Fitting a nanobody to a DUF5659 domain

The site on this DUF5659 domain-containing protein from Candidatus Roizmanbacteria poses a problem of mixed chemistry. Its helices carry acidic and basic side chains close together, with tyrosines nearby, while an adjoining loop and strand offer nonpolar groups and exposed backbone. A binder must meet all of these at once, making up for the water it displaces from each polar group.

Target sequence: MENTYRTKDLASAAMLIVKGHPMLQMEREAEICFFIFSSEQECERLSDQFFFGEVLVNARDYYEAMNRLKNKIFSYISYGKSHENTHIKQ

Starting nanobody: QVQLQESGGGLVQAGGSLRLSCTASGRTYLLFSMGWFRQAPGKEREFVATVSLGSGSTDYADSVKGRFTISRDNAKNTVYLQMNSLKPEDTAVYYCAASIMVYVREEEDFDYWGQGTQVTVSS

Structure prediction before any mutation:
């Protein structure tokens, strides 16, 4: 039974990082990058709260997390760090 | 912003020991892994060791297993690399690195990098 939380929403992923949920990995399906976190139920709850504007985060921390995720997305799309793109990463 | 500062490098005889330190400052609560890479002259930068800041789980390159130990002190935002039984081939610039991810060992998975500290092992 896998308890991971999977989201394509960059804003939610950045919020989860600031709230102390480390990202386990990224996955690419076609043109979409997904962010994978542990603690499925807690991450889902926080993401729901975030959607309704009920989560407070330090703005500067959120900005930094967003920038780090954007850089990882760019690298992932450019070089392919998924099961389908094995020629440059393992 | 996160800044990483290495210290502890220097010259040591083969068979000797050194301890490197790396202190993180800035928005350190975004960091979930820290580790070390090294680059010898004329070679590509290579993975040495990593530690998960939450669980304390460690990983090492085969070339240093049994000789090097990575550890963390979360209260000081510092990781250490204890290097024992040093060999001339350990001579390199050692770079501290940190990531917003856990269980990483590939260079591109690390988000922040230090300036590097020179380790020279004489024969």
């Amino acid at each position: 039974m896998e308890n991971t939380y999977r989201t394509k929403d960059l804003a939610s992923a950045a919020m989860l990082i600031v709230k102390g949920h480390p990202m386990l990995q990224m996955e690419r399906e076609a043109e979409i990058c997904f962010f994978i976190f542990s603690s499925e139920q807690e991450c889902e709850r926080l993401s729901d709260q975030f959607f309704f504007g009920e989560v407070l985060v330090n703005a500067r921390d959120y900005y930094e997390a967003m920038n780090r995720l954007k850089n990882k997305i760019f690298s992932y799309i450019s070089y392919g760090k998924s099961h389908e793109n094995t020629h440059i990463k393992q | 912003q996160v800044q990483l500062q290495e210290s502890g490098g220097g010259l040591v005889q083969a068979g000797g020991s050194l301890r490197l330190s790396c202190t993180a400052s800035g928005r350190t609560y975004l960091l979930f892994s820290m580790g070390w890479f090294r680059q010898a002259p004329g070679k590509e930068r290579e993975f040495v060791a990593t530690v998960s800041l939450g669980s304390g789980s460690t990983d090492y390159a085969d070339s240093v297993k049994g000789r090097f130990t990575i550890s963390r002190d979360n209260a000081k935002n510092t990781v250490y690399l204890q290097m024992n039984s040093l060999k001339p081939e350990d001579t390199a610039v050692y770079y501290c690195a940190a990531s917003i991810m856990v269980y990483v060992r590939e260079e591109e998975d690390f988000d922040y990098w230090g300036q590097g500290t020179q380790v020279t092992v004489s024969s």

Both chains are numbered sequentially, without an antibody numbering scheme. All structures and binding outcomes here are computed, with no affinity measurements behind them.

At the outset, the nanobody's CDR1 loop reaches from the target's V18–P22 stretch to its helical R60, D61 and E64. CDR3 spans the target's P22–Q25 stretch and its helical E64, R68, L69 and K72. Each round tests a mutation against the baseline, the best design up to that point.

Round 1 tests V102F in CDR3, and the complex is predicted to form far less readily. The binder's valine rests against target P22 and L24 while its backbone hydrogen-bonds to that of M23. With phenylalanine, no reliable binding arrangement emerges. A plausible inference is that the ring is too bulky for a place where the two backbones approach so closely. The valine stays.

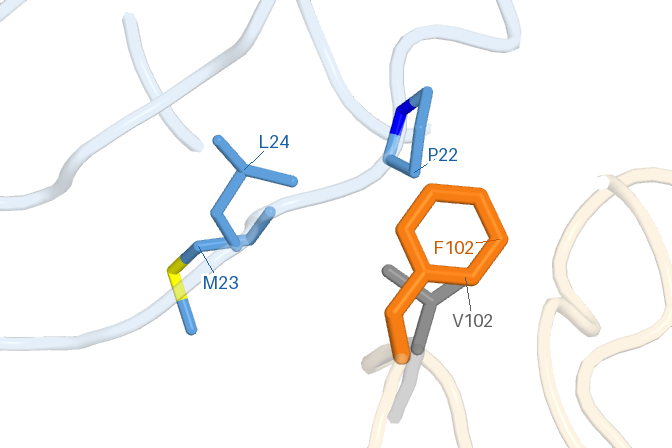
V102F beside target P22, M23 and L24, with the old side chain gray, the new one orange and target residues blue, as in all close-ups. Here and below, any dashes link polar atoms that lie close in one sampled model; the discussion ignores those that don't recur across predictions.

In round 2, the CDR3 variant E108V is predicted to associate far more readily than the baseline. The glutamate only grazes target K72, whereas valine settles against S75, Y76 and Y79 on a target helix. Binder D109 also gains a hydrogen bond to target Y76, and binder R27 a salt bridge to target E64. The gain may come from the new nonpolar contact or from removing a poorly paired charge that is costly to strip of water. E108V enters the baseline.

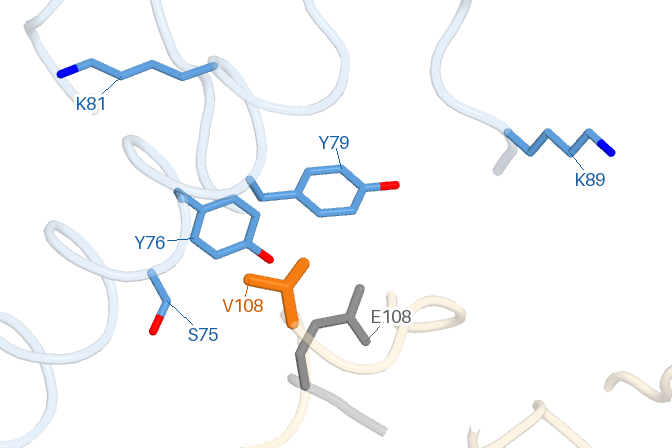
E108V with target S75, Y76 and Y79.

When Y103H is modeled in round 3, the complex is greatly destabilized. This CDR3 tyrosine lies against L24 and Q25 of the target strand and makes a backbone hydrogen bond with L24. Histidine loses that bond and hardly reaches L24, and binder I100 and M101 lose contact with target M23 and M26, respectively. The smaller, more polar ring seems to hold the loop poorly against the strand, and it is discarded.

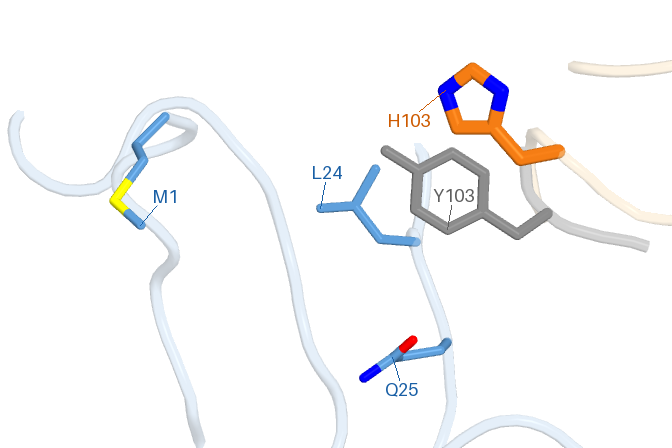
Y103H with target L24 and Q25.

Upon Y103F in round 4, the complex is predicted to form much less readily. Phenylalanine still touches target L24 but loses the backbone bond and the Q25 contact, and binder R27 parts from target E64. Only a hydroxyl has been removed, and it had no evident hydrogen-bond partner on the target, so the size of the loss is hard to explain. Tyrosine remains.

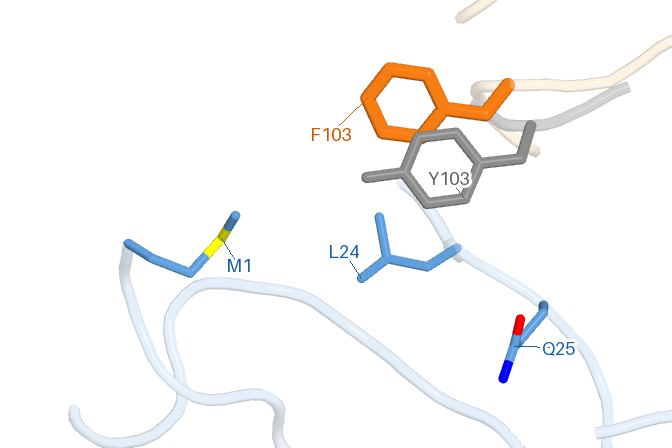
Y103F with target L24 and Q25.

Round 5 brings D109E in CDR3, a variant expected to associate far less readily than the baseline. Both acids bond to target K72 through the backbone, but only aspartate hydrogen-bonds to Y76. Binder I100 and M101 again lose contacts, and the salt bridge from binder R27 to target E64 opens. Since the charge is unchanged, the extra methylene presumably disturbs the fit of the loop. Aspartate is kept.

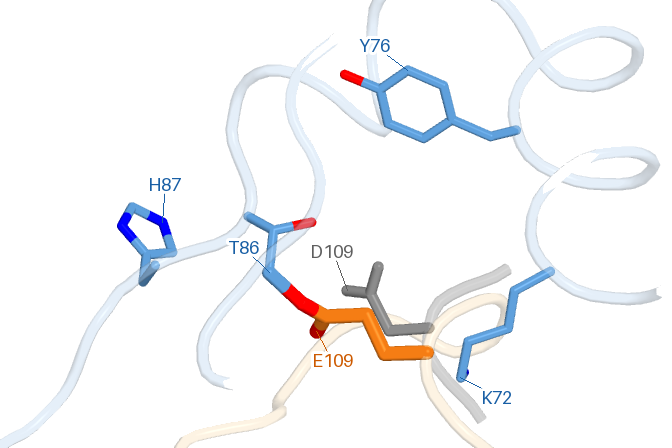
D109E with target K72 and Y76.

When D111P is modeled in round 6, the complex is severely destabilized. This CDR3 aspartate forms a salt bridge with target K72, leans on both K72 and R68, and makes a backbone hydrogen bond to R68. The proline variant has no dependable placement on the target. Proline removes the charge and the backbone NH while restricting the chain's shape, and any of these could be responsible. The baseline is unchanged.

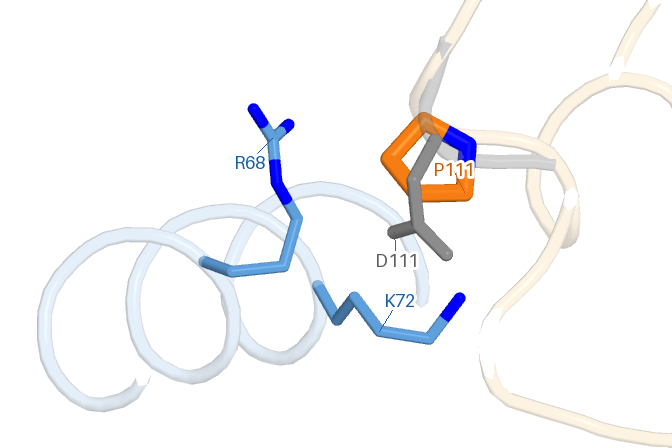
D111P laid onto the earlier design's pose, with target R68 and K72.

Upon I100G in round 7, the complex is predicted to form less readily. In CDR3, isoleucine sits between target M23 and the hydrocarbon stems of R68 and K72. Glycine retains only a faint contact with M23, and a new hydrogen bond from binder E106 to target Y79 does not compensate. An unfilled space and a more flexible loop are likely causes, and the mutation is dropped.

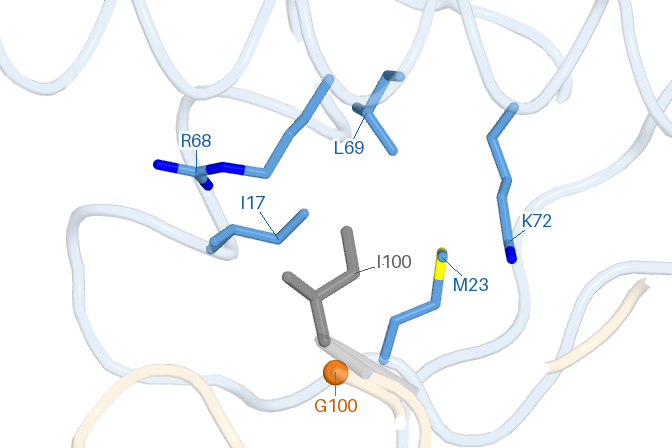
I100G with target M23, R68, L69 and K72.

The I100V variant of round 8 is computed to associate less readily than the baseline. Valine keeps isoleucine's contacts with target R68 and K72 but falls short of M23, and binder Y103 slips away from target Q25. Together with the glycine result, this suggests that the side chain must be long enough to bridge the target's helix and loop. Isoleucine stays.

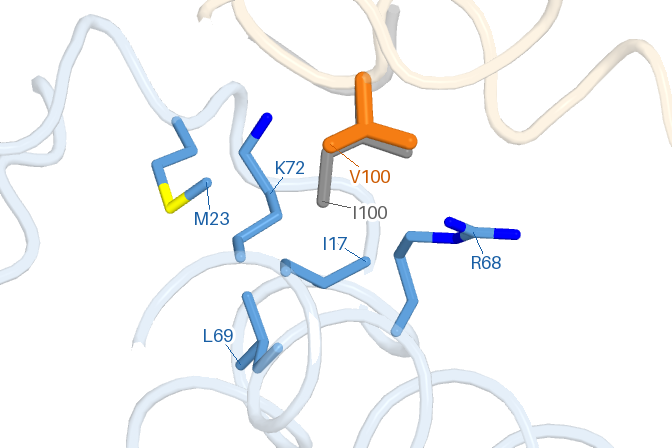
I100V with target M23, R68 and K72.

When Y29N is modeled in round 9, the complex is stabilized. At this CDR1 position, asparagine hydrogen-bonds to target D61 just as tyrosine does. The differences lie nearby: binder L30 now meets target V18 and E64, and binder F32 meets target G20, although binder R27 gives up its salt bridge to target E64. The shorter polar group may let CDR1 sit more snugly. The baseline becomes E108V/Y29N.

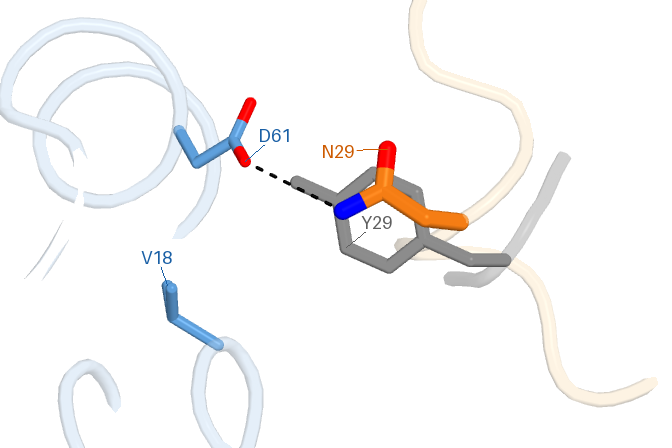
Y29N with target V18 and D61.

Round 10 applies Y103F to this baseline, and the complex is predicted to form about as readily as before. Phenylalanine again keeps the contact with target L24 while losing Q25 and the backbone bond, but now binder I100 gains a backbone bond with target M23. That may offset the loss; in any case, the effect of a mutation evidently depends on the rest of the design. With no gain, tyrosine is retained.

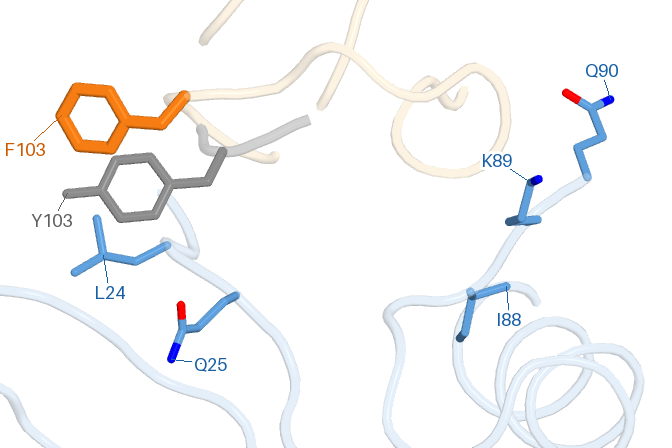
Y103F with target L24, Q25 and I88.

In round 11, the S57H variant is expected to associate about as readily as the baseline. Neither serine nor histidine makes a lasting contact with the target from this CDR2 position, which probably explains the indifference. Serine is left in place.

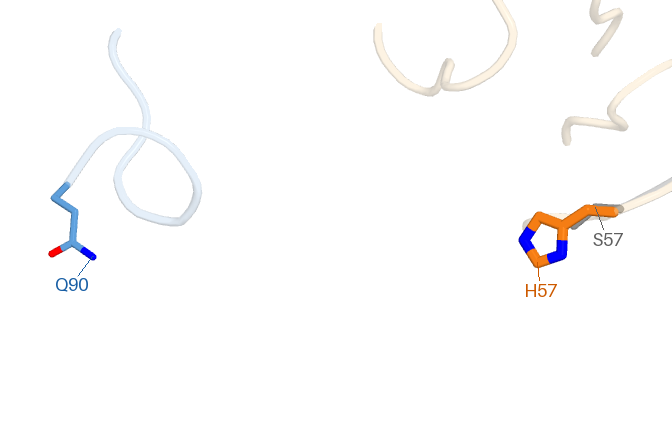
S57H with target Q90.

When M101V is modeled in round 12, the complex is destabilized. The CDR3 methionine extends across target M23, Q25, M26 and K72, while valine reaches only M23 and K72. Contacts from binder I100, Y103 and V108 also thin out. A long, flexible chain appears to follow the target strand better than a short, branched one, so methionine stays.

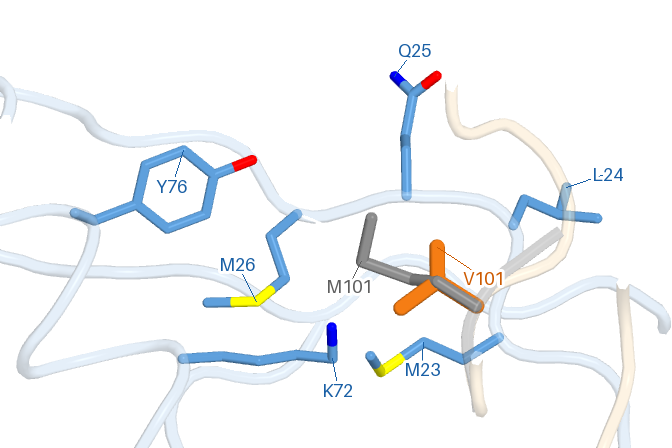
M101V with target M23, Q25, M26 and K72.

Upon F32K in round 13, the complex is predicted to form far less readily. The CDR1 phenylalanine covers G20 and P22 in the target loop, whereas lysine merely skims G20, H21 and P22. Glycine and proline offer good surfaces for a flat ring and no negative charge to pair with lysine, which probably accounts for the loss. The ring is kept.

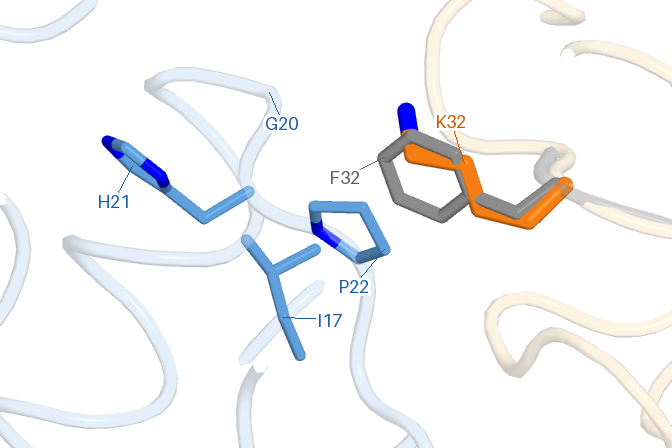
F32K with target G20, H21 and P22.

Round 14 tests R27Q in CDR1, and the variant is predicted to associate more readily than the baseline. Arginine makes a salt bridge with target D61 but also presses close to the like-charged R60. Glutamine hydrogen-bonds to D61 and to the backbone of R60, and rests against E64. Relief from repulsion, together with these neutral bonds, appears to outweigh the lost salt bridge. The baseline becomes E108V/Y29N/R27Q.

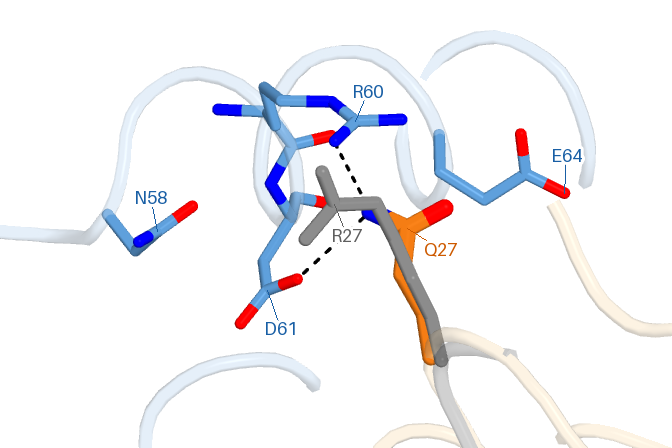
R27Q with target R60, D61 and E64.

When V108S is modeled in round 15, the stability of the complex is essentially unaffected. Serine only brushes target K72, S75 and Y79, giving up valine's close fit, and binder D109 loses its hydrogen bond to target Y76. This suggests that round 2 owed more to removing glutamate than to valine's contacts, and that the lost Y76 bond alone may not explain round 5. Valine remains in the baseline.

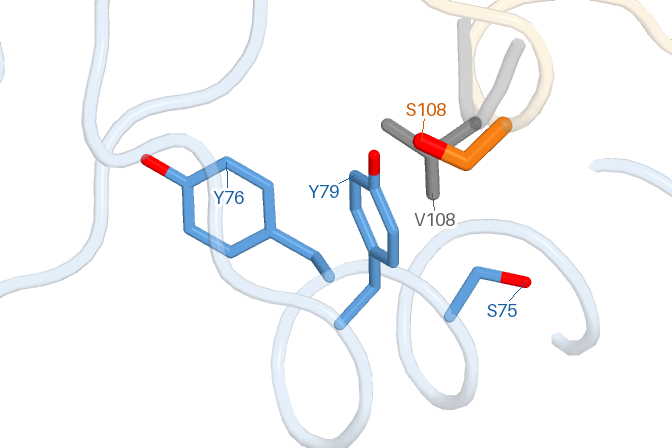
V108S with target S75, Y76 and Y79.

Upon Y103F in round 16, the complex is predicted to form about as readily as the baseline does. Phenylalanine loses the contact with target Q25, but this time preserves both the side-chain contact and the backbone bond with L24. The hydroxyl seems dispensable in this setting, though removing it brings no benefit, and tyrosine stays.

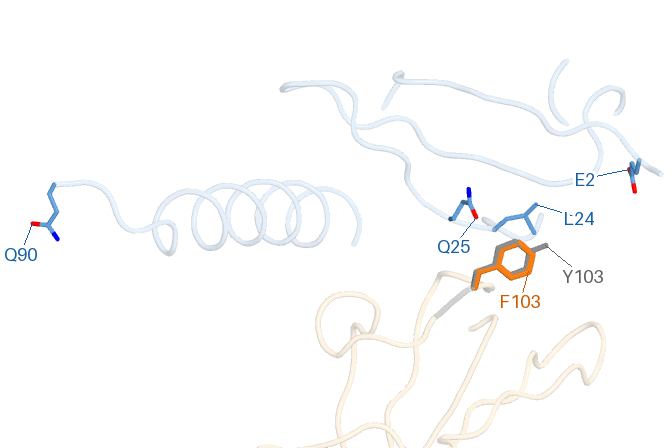
Y103F with target L24 and Q25.

In round 17, the D111N variant is computed to associate far less readily than the baseline. Asparagine loses the salt bridge to target K72 and scarcely meets R68. Binder D109 pairs with K72 instead, but binder V102 loses its contact with target L24, and binder Y103 its backbone bond there. Because asparagine is so close to aspartate in shape, the result points to a need for negative charge at this position, consistent with the proline result. Aspartate is retained.

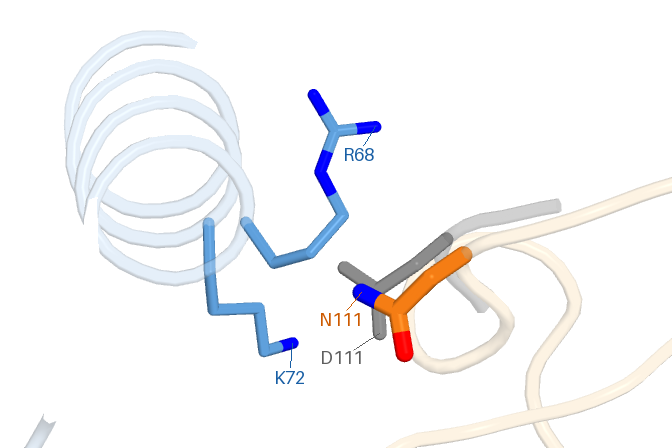
D111N with target R68 and K72.

The best design overall is R27Q/Y29N/E108V. It is predicted to bind far better than the starting nanobody, with a confidently modeled interface.

Final sequence: QVQLQESGGGLVQAGGSLRLSCTASGQTNLLFSMGWFRQAPGKEREFVATVSLGSGSTDYADSVKGRFTISRDNAKNTVYLQMNSLKPEDTAVYYCAASIMVYVREEVDFDYWGQGTQVTVSS

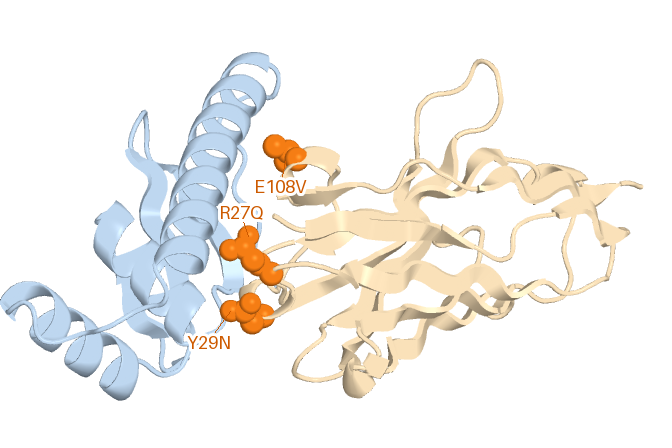
The whole final complex, with the target pale blue, the binder pale orange and side chains that differ from the start as orange spheres.

The predictions favor a binder that lays nonpolar side chains along the target's loop and strand. Binder position 32 suits an aromatic ring over target G20–P22. Position 100 needs isoleucine's reach between target M23 and the stems of R68 and K72, position 101 a long chain such as methionine, and position 102 a compact valine, whose backbone pairs with target M23. At position 103, tyrosine is the most dependable partner for target L24 and Q25, with phenylalanine tolerated only in some backgrounds. Shortening 100 or 101, enlarging 102 to phenylalanine, and placing lysine at 32 or histidine at 103 are all disfavored.

Along the helices, the predictions favor charge only in particular places. Binder position 111 needs aspartate facing target R68 and K72, and position 109 prefers aspartate to the longer glutamate. Near target R60 and D61, neutral amides at binder positions 27 and 29 do better than arginine and tyrosine. Beside target S75, Y76 and Y79, binder position 108 accepts a small uncharged residue, either valine or serine. The charges to avoid there and in CDR1 are an acid with no firm partner and a base that crowds the target's own arginine.